Engineer: The target is a HAD family hydrolase from Eubacteriales.

Target sequence: MYKVAIFDLDGTLLNTLKDLADACNFALRSHGFSEHQIDEYKYFLGNGVYKLVERALPMDKKDGETVDKVLTEFKKYYEKHKSDFTKPYDGIEELLIALKETGIKTAVVSNKPHEFAVEIVERYFGKSFDIVFGKREGYLAKPDPTTVIETLNHFKCKKEEAVYIGDSDVDMFTGKNAGLFSIGVAWGFRGARELSAAGANKIVYTSEELLSEIIK

Starting binder sequence: SYSEAEKKAIVDAHQALLQDLLARVEALVAKGVSPEEMAELYTALYKAIDLLTDLRDAKKRGSPRFPVILRQLEAATAIAARVVTDTERRNS

The predicted pose of the binder on its target:
């Protein structure tokens, strides 16, 4: 049984796809750029919002100045609309209750901007997590393991006593880079093929399977 | 082993190639592809585009890793081109 479970947010705990896509499409449209289908955003997400906007822009418009302008508009829209369609995945609320009852500490580590990550976790899960870290100034984005290592140090937890849970190759690389057992959730944005190719130690398809893996 | 002019020409050629591939991926997605096809297309494409970004950064910094990144980019671009071409044939 693990002592600490560290979760990605988007595509793992919360289905944020539509709200993130709507915000990016609004920002693109506001600057005269073409929008994308919502499902395309599954492949733009995961590496932070700067990379999201960069991927959504035309090849000849991916310069830093253009990305920053569109990103500013994206953040402005998302601040007001981040919970319009966002919902927990099936069984996540029950999972968090069961982990708390078992005495397992929980954390969120996300490439989502820190202020948005904290706000959205509180909105959907209240005080269910002991730590929430989004992308913070002065820290590298995942798959850099620094924030995960900081989380372990906070809990005074050995690498062998913690597990990392996410839905994309970035998450599997993050777990590996931090020296943690990595669990890929097939229900998220990227699916089992990517998780397997990225070296997931275990792939689960339901929140019940995830609970069993964490407590076993 | 590459001059600055050669590095610029290499970067510009890959930019043009990936710009073409991105436009073709967007056209395929607009016509309607399966979820599996969409995953294949974007995974291959953004691996190559990320390596082009790395190649530009290596050129800008004068990094000795430019040839290594170039070989990686060439391999990723070949895969992306094959995935795009194969998907176009299946949906023609």
């Amino acid at each position: 049984m693990y002592k600490v479970a560290i979760f990605d947010l988007d595509g793992t705990l919360l289905n944020t796809l539509k709200d993130l896509a709507d915000a990016c499409n609004f920002a693109l449209r506001s600057h005269g750029f073409s929008e994308h289908q919502i499902d395309e955003y599954k492949y733009f997400l995961g590496n932070g919002v700067y990379k999201l906007v960069e991927r959504a822009l035309p090849m000849d418009k991916k310069d830093g100045e253009t990305v920053d302008k569109v990103l500013t508009e994206f953040k402005k829209y998302y601040e007001k609309h981040k919970s319009d369609f966002t919902k927990p995945y099936d069984g996540i609320e029950e999972l968090l209750i069961a982990l708390k009852e078992t005495g397992i500490k929980t954390a969120v580590v996300s490439n989502k901007p820190h202020e948005f990550a904290v706000e959205i976790v509180e909105r959907y899960f209240g005080k269910s997590f002991d730590i929430v870290f989004g992308k913070r100034e002065g820290y590298l984005a995942k798959p850099d393991p620094t924030t995960v290592i900081e989380t372990l140090n906070h809990f005074k937890c050995k690498k062998e006593e913690a597990v990392y849970i996410g839905d994309s190759d970035v998450d599997m690389f993050t777990g590996k880079n931090a020296g943690l057992f990595s669990i890929g959730v097939a229900w998220g944005f990227r699916g089992a093929r990517e998780l397997s190719a990225a070296g997931a130690n275990k792939i689960v398809y339901t929140s019940e399977e995830l609970l069993s893996e964490i407590i076993k | 082993s590459y001059s600055e002019a050669e590095k610029k020409a290499i970067v510009d050629a890959h930019q043009a190639l990936l710009q073409d591939l991105l436009a073709r991926v967007e056209a395929l997605v607009a016509k309607g592809v399966s979820p599996e096809e969409m995953a294949e297309l974007y995974t291959a494409l953004y691996k190559a585009i990320d390596l082009l970004t790395d190649l530009r950064d290596a050129k800008k910094r004068g990094s000795p890793r430019f040839p290594v990144i170039l070989r990686q980019l060439e391999a990723a671009t070949a895969i992306a081109a094959r995935v795009v071409t194969d998907t176009e044939r299946r949906n023609s």

Analyst: Every structure and outcome here is computed, and none is measured in an experiment.

Engineer: What does Leu52 to Phe, in the binder's second helix, do?

Analyst: Predicted binding is unchanged, so the starting design stays as the reference. Leu52 only grazes target Met59, whereas Phe rests against it. Binder Leu18 also reaches that methionine, but binder Leu22, Val29 and Met38 each lose a contact, so gains and losses may cancel.

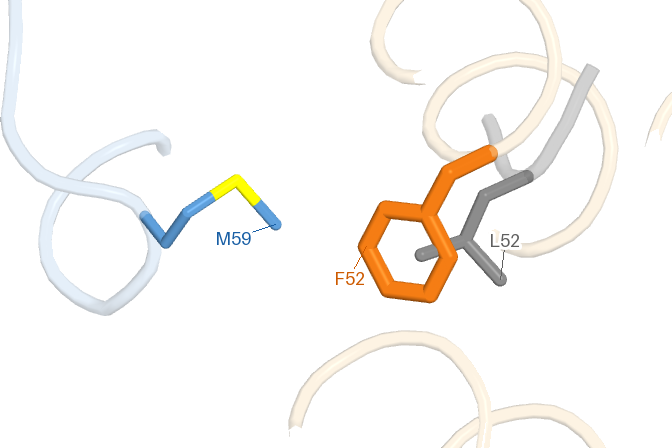
Leu52 to Phe beside target Met59, with the old side chain in gray, the new one in orange and the target in blue. Each close-up shows one of several predicted models, with close polar atoms joined by dashes; the description keeps to bonds found in a majority of the models.

Engineer: What about Glu36 to Asp with Tyr46 to Leu, in the same helix?

Analyst: The pair is predicted to strengthen binding and becomes the reference. Glu36 has no lasting partner, while the shorter Asp forms a salt bridge with target Arg193. Leu46 keeps the tyrosine's packing against target Phe44 and adds target Tyr43, but gives up packing and a backbone hydrogen bond with target Arg55. The new salt bridge may help, though neither mutation is tested alone.

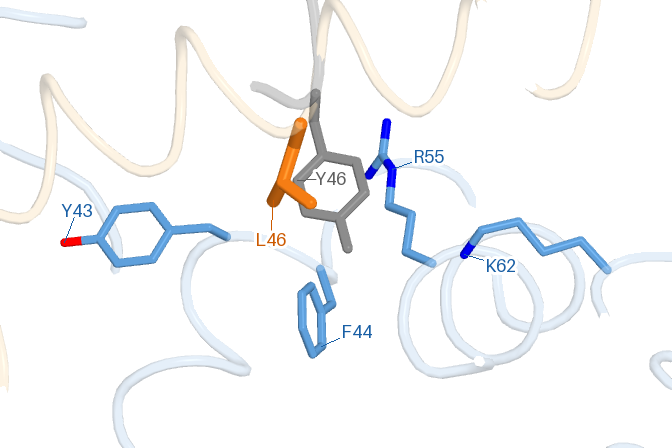
Tyr46 to Leu, with target Tyr43, Phe44, Arg55 and Lys62.

Engineer: And Glu26 to Gln in the first helix, with Tyr42 to Leu in the second?

Analyst: The modelled interaction gets much weaker. Gln26 removes a negative charge near target Glu40, but makes no steady contact. Leu42 still meets target Tyr43, yet loses the tyrosine's hydrogen bond and packing with that glutamate, and the binder shifts. Losing the ring may outweigh any relief of repulsion.

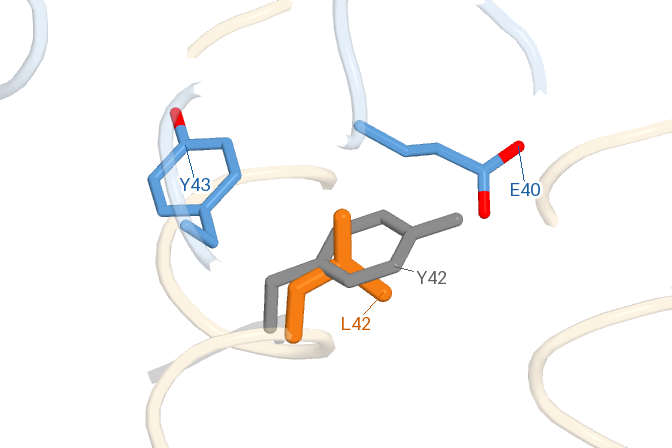
Tyr42 to Leu, with target Glu40 and Tyr43.

Engineer: How does a mutant with Gln19 to Glu, Leu46 to Tyr and Asp57 to Lys fare?

Analyst: Predicted binding is improved, and all three mutations enter the reference. Position 19, in the first helix, lies against target Met59 either way. The restored Tyr46 keeps target Phe44 and trades target Tyr43 for packing and a hydrogen bond with target Glu40. In the second helix, Lys57 forms a salt bridge with target Glu54 where Asp had no steady contact, although it also approaches the like charge of target Lys51. Binder Asp36 loses its salt bridge. The new polar contacts plausibly compensate, but their contributions cannot be separated.

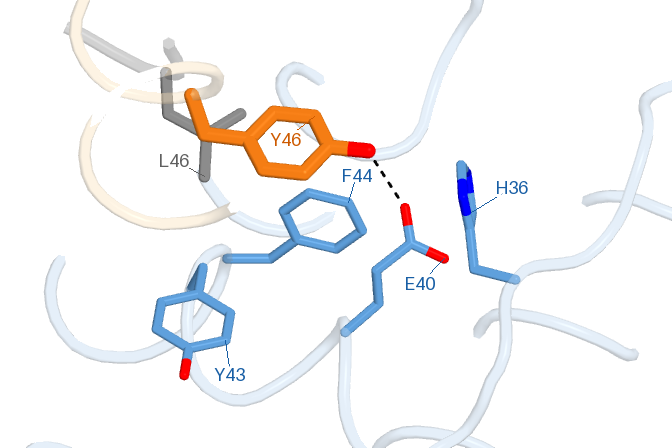
Leu46 to Tyr, with target His36, Glu40, Tyr43 and Phe44.

Engineer: Suppose the second helix takes Asp50 to Glu, Asp54 to Tyr and Arg56 to Tyr.

Analyst: That is predicted to weaken binding. The binder adopts a different pose, exchanging the salt bridge from Asp50 to target Arg55 for one from Glu50 to target Lys135. Binder positions 54 and 56, previously marginal, now hydrogen bond to the backbones of target Tyr139 and Glu65, respectively. These contacts apparently fail to make up for the original arrangement.

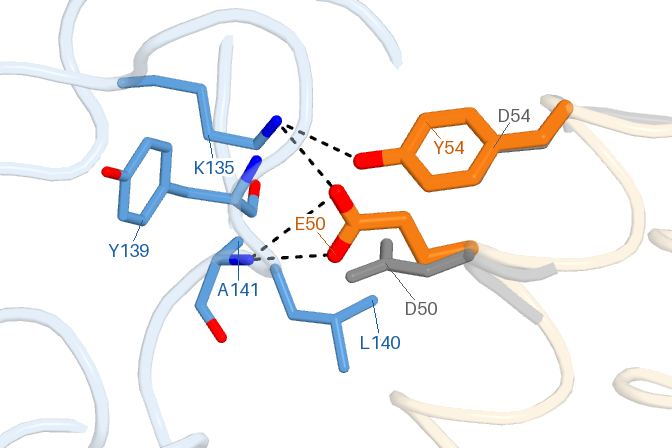
Asp50 to Glu and Asp54 to Tyr near target Lys135, Tyr139, Leu140 and Ala141, with the old binder laid onto the new pose.

Engineer: What happens with Leu18 to Pro and Met38 to His?

Analyst: This mutant is disfavored by the calculation. His38, in the second helix, packs against target Tyr43, which Met only brushed. Pro18 still touches target Met59, but binder Gln15 and Leu22 let go of it. Proline lacks a backbone hydrogen bond donor and may distort the first helix, though its effect is not isolated.

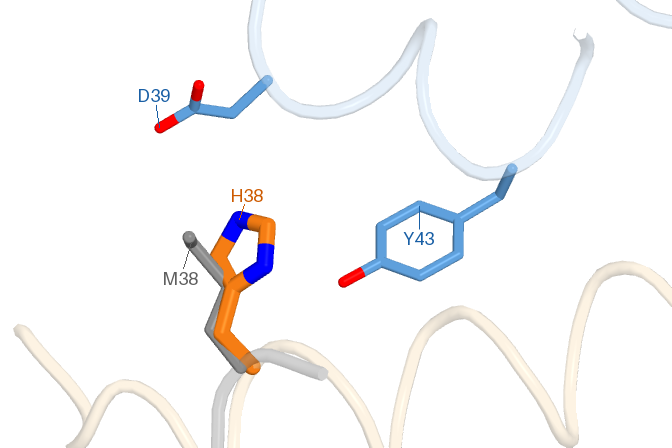
Met38 to His, with target Asp39 and Tyr43.

Engineer: And Leu22 to Met, Ala39 to Leu and Tyr42 to Ile together?

Analyst: Predicted binding is reduced. Met22 preserves the first helix's contact at that position with target Met59, and Leu39, in the second, only skims target Phe189 and Arg190. Ile42 keeps target Glu40 but loses target Tyr43, which binder Thr43 and Lys47 now meet. A short, branched side chain may span those two target residues less well than a ring.

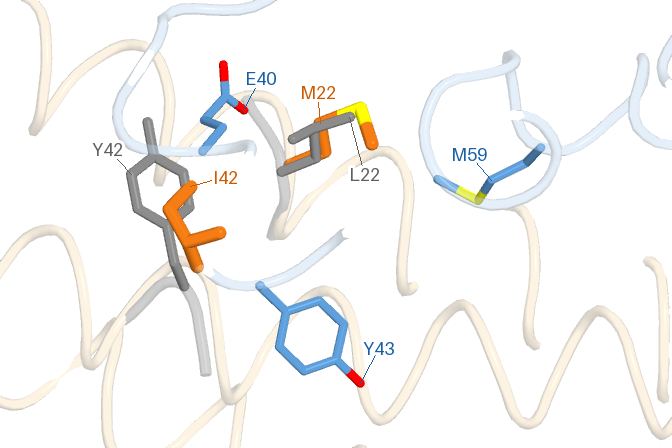
Tyr42 to Ile and Leu22 to Met, with target Glu40, Tyr43 and Met59.

Engineer: What of Leu18 to Met, Tyr42 to Trp and Lys57 to Leu?

Analyst: The combination is predicted to be strongly deleterious. Met18 stays on target Met59, and Trp42 keeps the tyrosine's packing while adding target Phe44 and a hydrogen bond to target Glu40. However, binder Tyr46 loses its own bond to that glutamate, and Leu57 cannot form the salt bridge with target Glu54. Either loss could matter more than the extra packing.

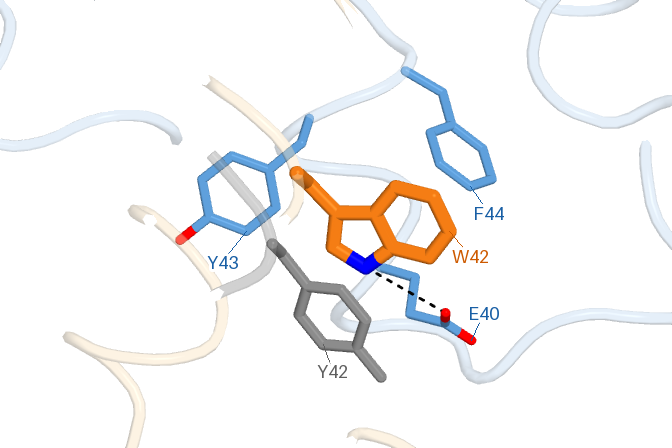
Tyr42 to Trp, with target Glu40, Tyr43 and Phe44.

Engineer: How about Arg56 to Ala with Ala78 to Val?

Analyst: They are predicted to be neutral, and the reference stands. Arg56 has only a glancing contact with target Met59 to lose, and position 78, in the third helix, has no steady contact before or after.

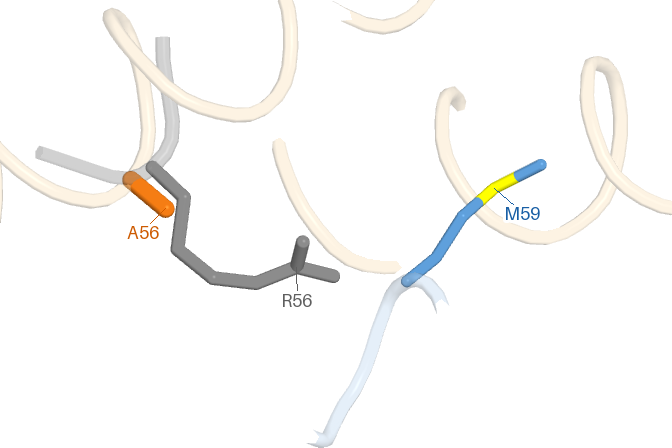
Arg56 to Ala, with target Met59.

Engineer: And Gln15 to Asn with Lys57 to Arg?

Analyst: The modelled interaction is about as strong as before, so neither is kept. In the first helix, the shorter Asn15 scarcely reaches target Met59, where Gln packed. Arg57 retains the salt bridge with target Glu54, suggesting that either positive side chain can serve.

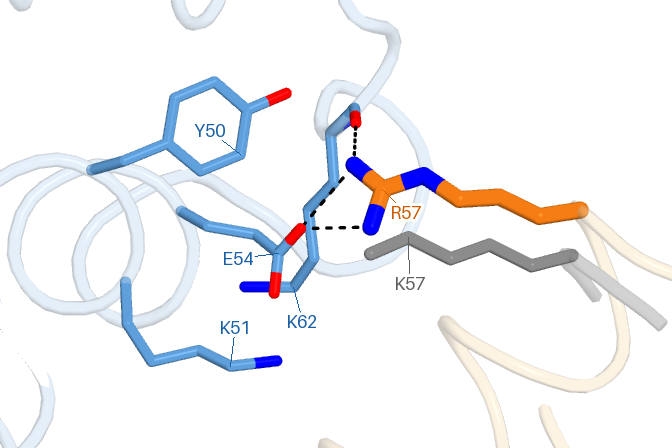
Lys57 to Arg, with target Tyr50, Lys51, Glu54 and Lys62.

Engineer: What does Leu18 to Lys do alone?

Analyst: Predicted binding is sharply reduced. Both side chains lie against target Met59, so the contacts do not explain it. One possibility is that a charge is costly within the nonpolar cluster around that methionine.

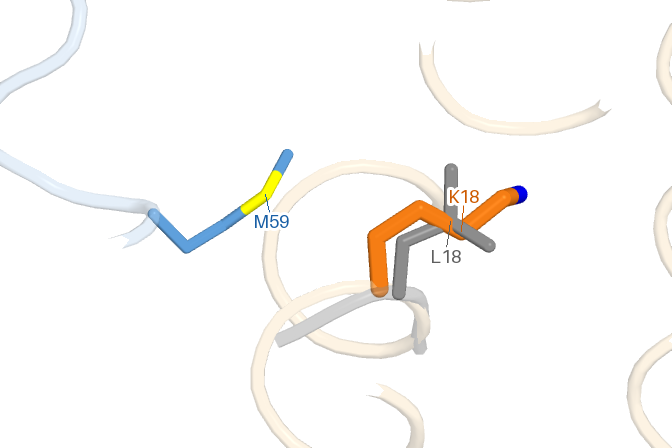
Leu18 to Lys beside target Met59, with the old binder laid onto the new pose.

Engineer: What about Tyr42 to Phe with Ala80 to Val?

Analyst: Predicted binding is unchanged, and the reference stays. Phe42 packs against target Glu40 and Tyr43 just as Tyr does, while position 80, in the third helix, has no steady contact either way. The hydroxyl at 42 therefore seems dispensable here.

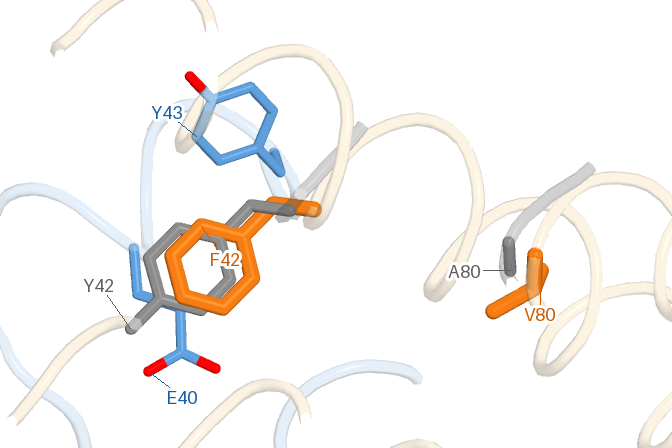
Tyr42 to Phe and Ala80 to Val, with target Glu40 and Tyr43.

Engineer: And Asp50 to Glu by itself?

Analyst: It is predicted to weaken binding greatly. As in the earlier triple mutant, Glu50 leaves target Arg55 for target Lys135, Leu140 and Ala141. The binder shifts, taking its Leu22 off target Met59 and its Thr53 off target Glu54. Since the charge is the same, the extra methylene probably spoils a geometry that suits Asp.

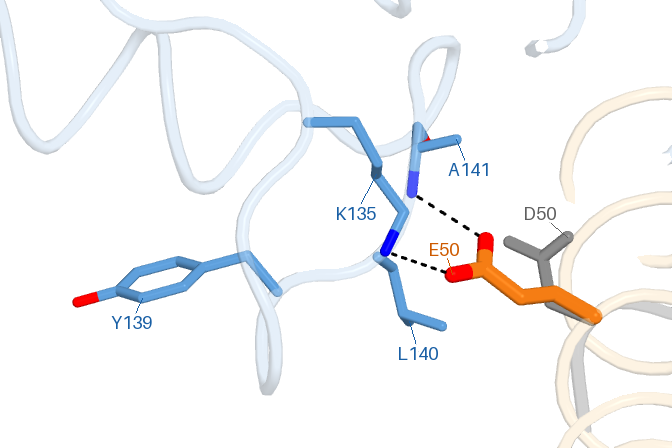
Asp50 to Glu near target Lys135, Tyr139, Leu140 and Ala141, with the old binder laid onto the new pose.

Engineer: How do Tyr42 to Val, Asp50 to Tyr and Asp54 to Trp fare?

Analyst: They are heavily disfavored by the calculation. The binder cannot be placed reliably, so its new contacts are unknown. The mutations remove both the ring against target Glu40 and Tyr43 and the acid paired with target Arg55, and add bulk near target Lys51. Any of these could contribute.

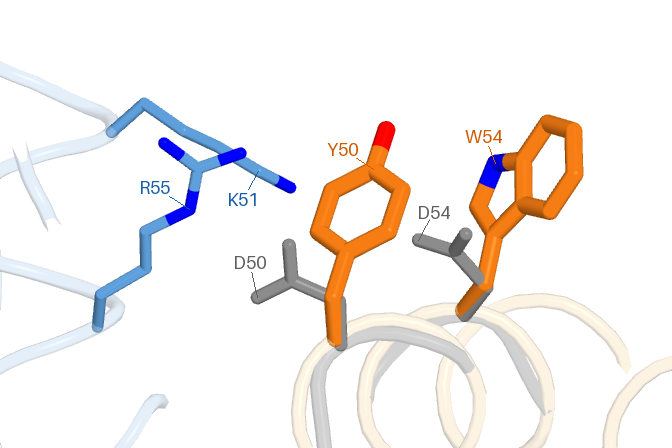
Asp50 to Tyr and Asp54 to Trp near target Lys51 and Arg55, with the mutant laid onto the earlier design's pose.

Engineer: What happens with Glu26 to His?

Analyst: The modelled interaction gets stronger, and this mutant becomes the reference. Glu26 has no steady partner, whereas His hydrogen bonds to target Glu40. A donor plausibly suits that carboxylate better than another acid does. Binder Gln15, Ala39 and Leu52 also gain packing against target Asp60, Tyr43 and Met59, respectively.

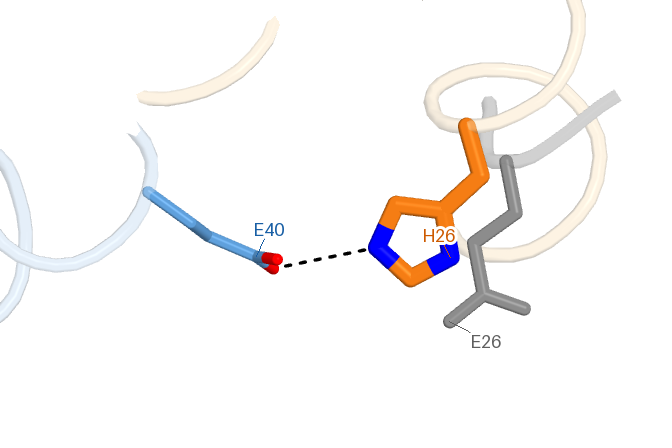
Glu26 to His, with target Glu40.

Engineer: And Tyr46 to Phe?

Analyst: That mutation is predicted to be deleterious. Phe46 keeps target Phe44 and meets target Arg55, but loses the packing and hydrogen bond with target Glu40. Binder Tyr42 picks up a bond to that glutamate, while binder Gln15, Asp50 and Leu52 lose some packing. The hydroxyl at 46 seems useful in this reference, although the earlier Leu46 mutant was favored without it in a different setting.

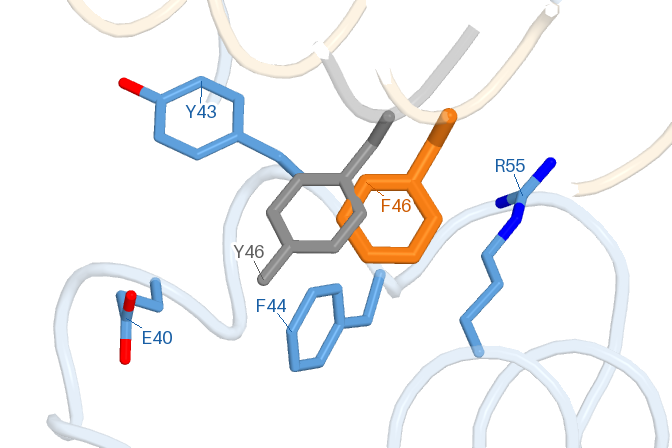
Tyr46 to Phe, with target Glu40, Tyr43, Phe44 and Arg55.

Engineer: What does Tyr42 to Asp do?

Analyst: Predicted binding is reduced. Asp42 still touches target Tyr43, but puts a negative charge beside target Glu40 where the ring used to pack, and binder His26 loses its hydrogen bond there. Repulsion and lost packing are both likely causes.

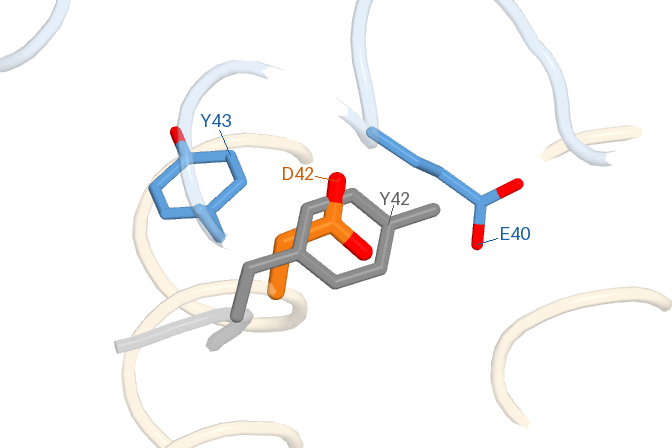
Tyr42 to Asp, with target Glu40 and Tyr43.

Engineer: How about Tyr46 to Arg?

Analyst: It is predicted to be neutral, so Tyr stays. Arg46 gives up target Glu40 and Phe44, packs against target Tyr43 and Arg55, and forms a salt bridge with target Asp169. That bridge may offset both the lost contacts and the nearby positive charges of target Arg55 and Arg190.

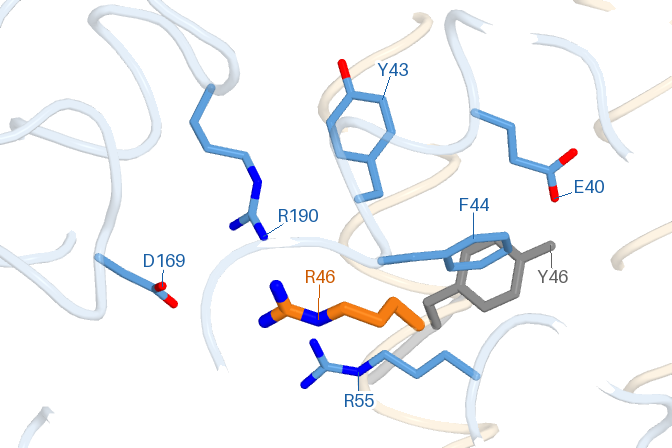
Tyr46 to Arg, with target Glu40, Tyr43, Phe44, Arg55, Asp169 and Arg190.

Engineer: Which design comes out best overall?

Analyst: The reference carrying Gln19 to Glu, Glu26 to His, Glu36 to Asp and Asp57 to Lys, with Tyr46 back in place. Its predicted binding is much stronger than the starting design's, and its interface is modelled with confidence.

Its sequence is: SYSEAEKKAIVDAHQALLEDLLARVHALVAKGVSPDEMAELYTALYKAIDLLTDLRKAKKRGSPRFPVILRQLEAATAIAARVVTDTERRNS

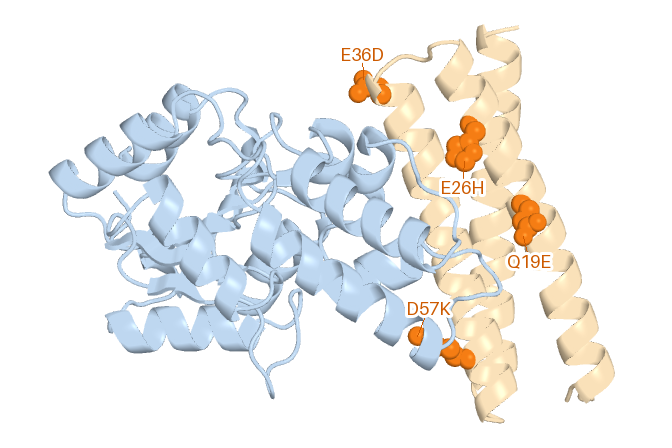
The whole final complex, with the target in pale blue, the binder in pale orange and side chains that differ from the start as orange spheres.

Engineer: So what does this target want from a binder?

Analyst: The predictions favor a largely nonpolar cradle for target Met59, built from binder Leu18, Leu22, Ile49 and Leu52 and edged by Gln15 and Glu19. Around target Glu40, Tyr43 and Phe44, they favor His at binder position 26, Tyr or Phe at 42, and Tyr at 46, where Arg does about as well through other contacts. The preferred design also pairs binder Asp50 with target Arg55, binder Asp36 with target Arg193, and a positive side chain at 57 with target Glu54, although positions 36 and 57 are never changed alone.

The calculation argues against Lys at binder position 18, Asp at 42, Phe at 46 and even the conservative Glu at 50. Pro at 18, and aliphatic residues or Trp at 42, also look best avoided, though that evidence comes only from combined mutations.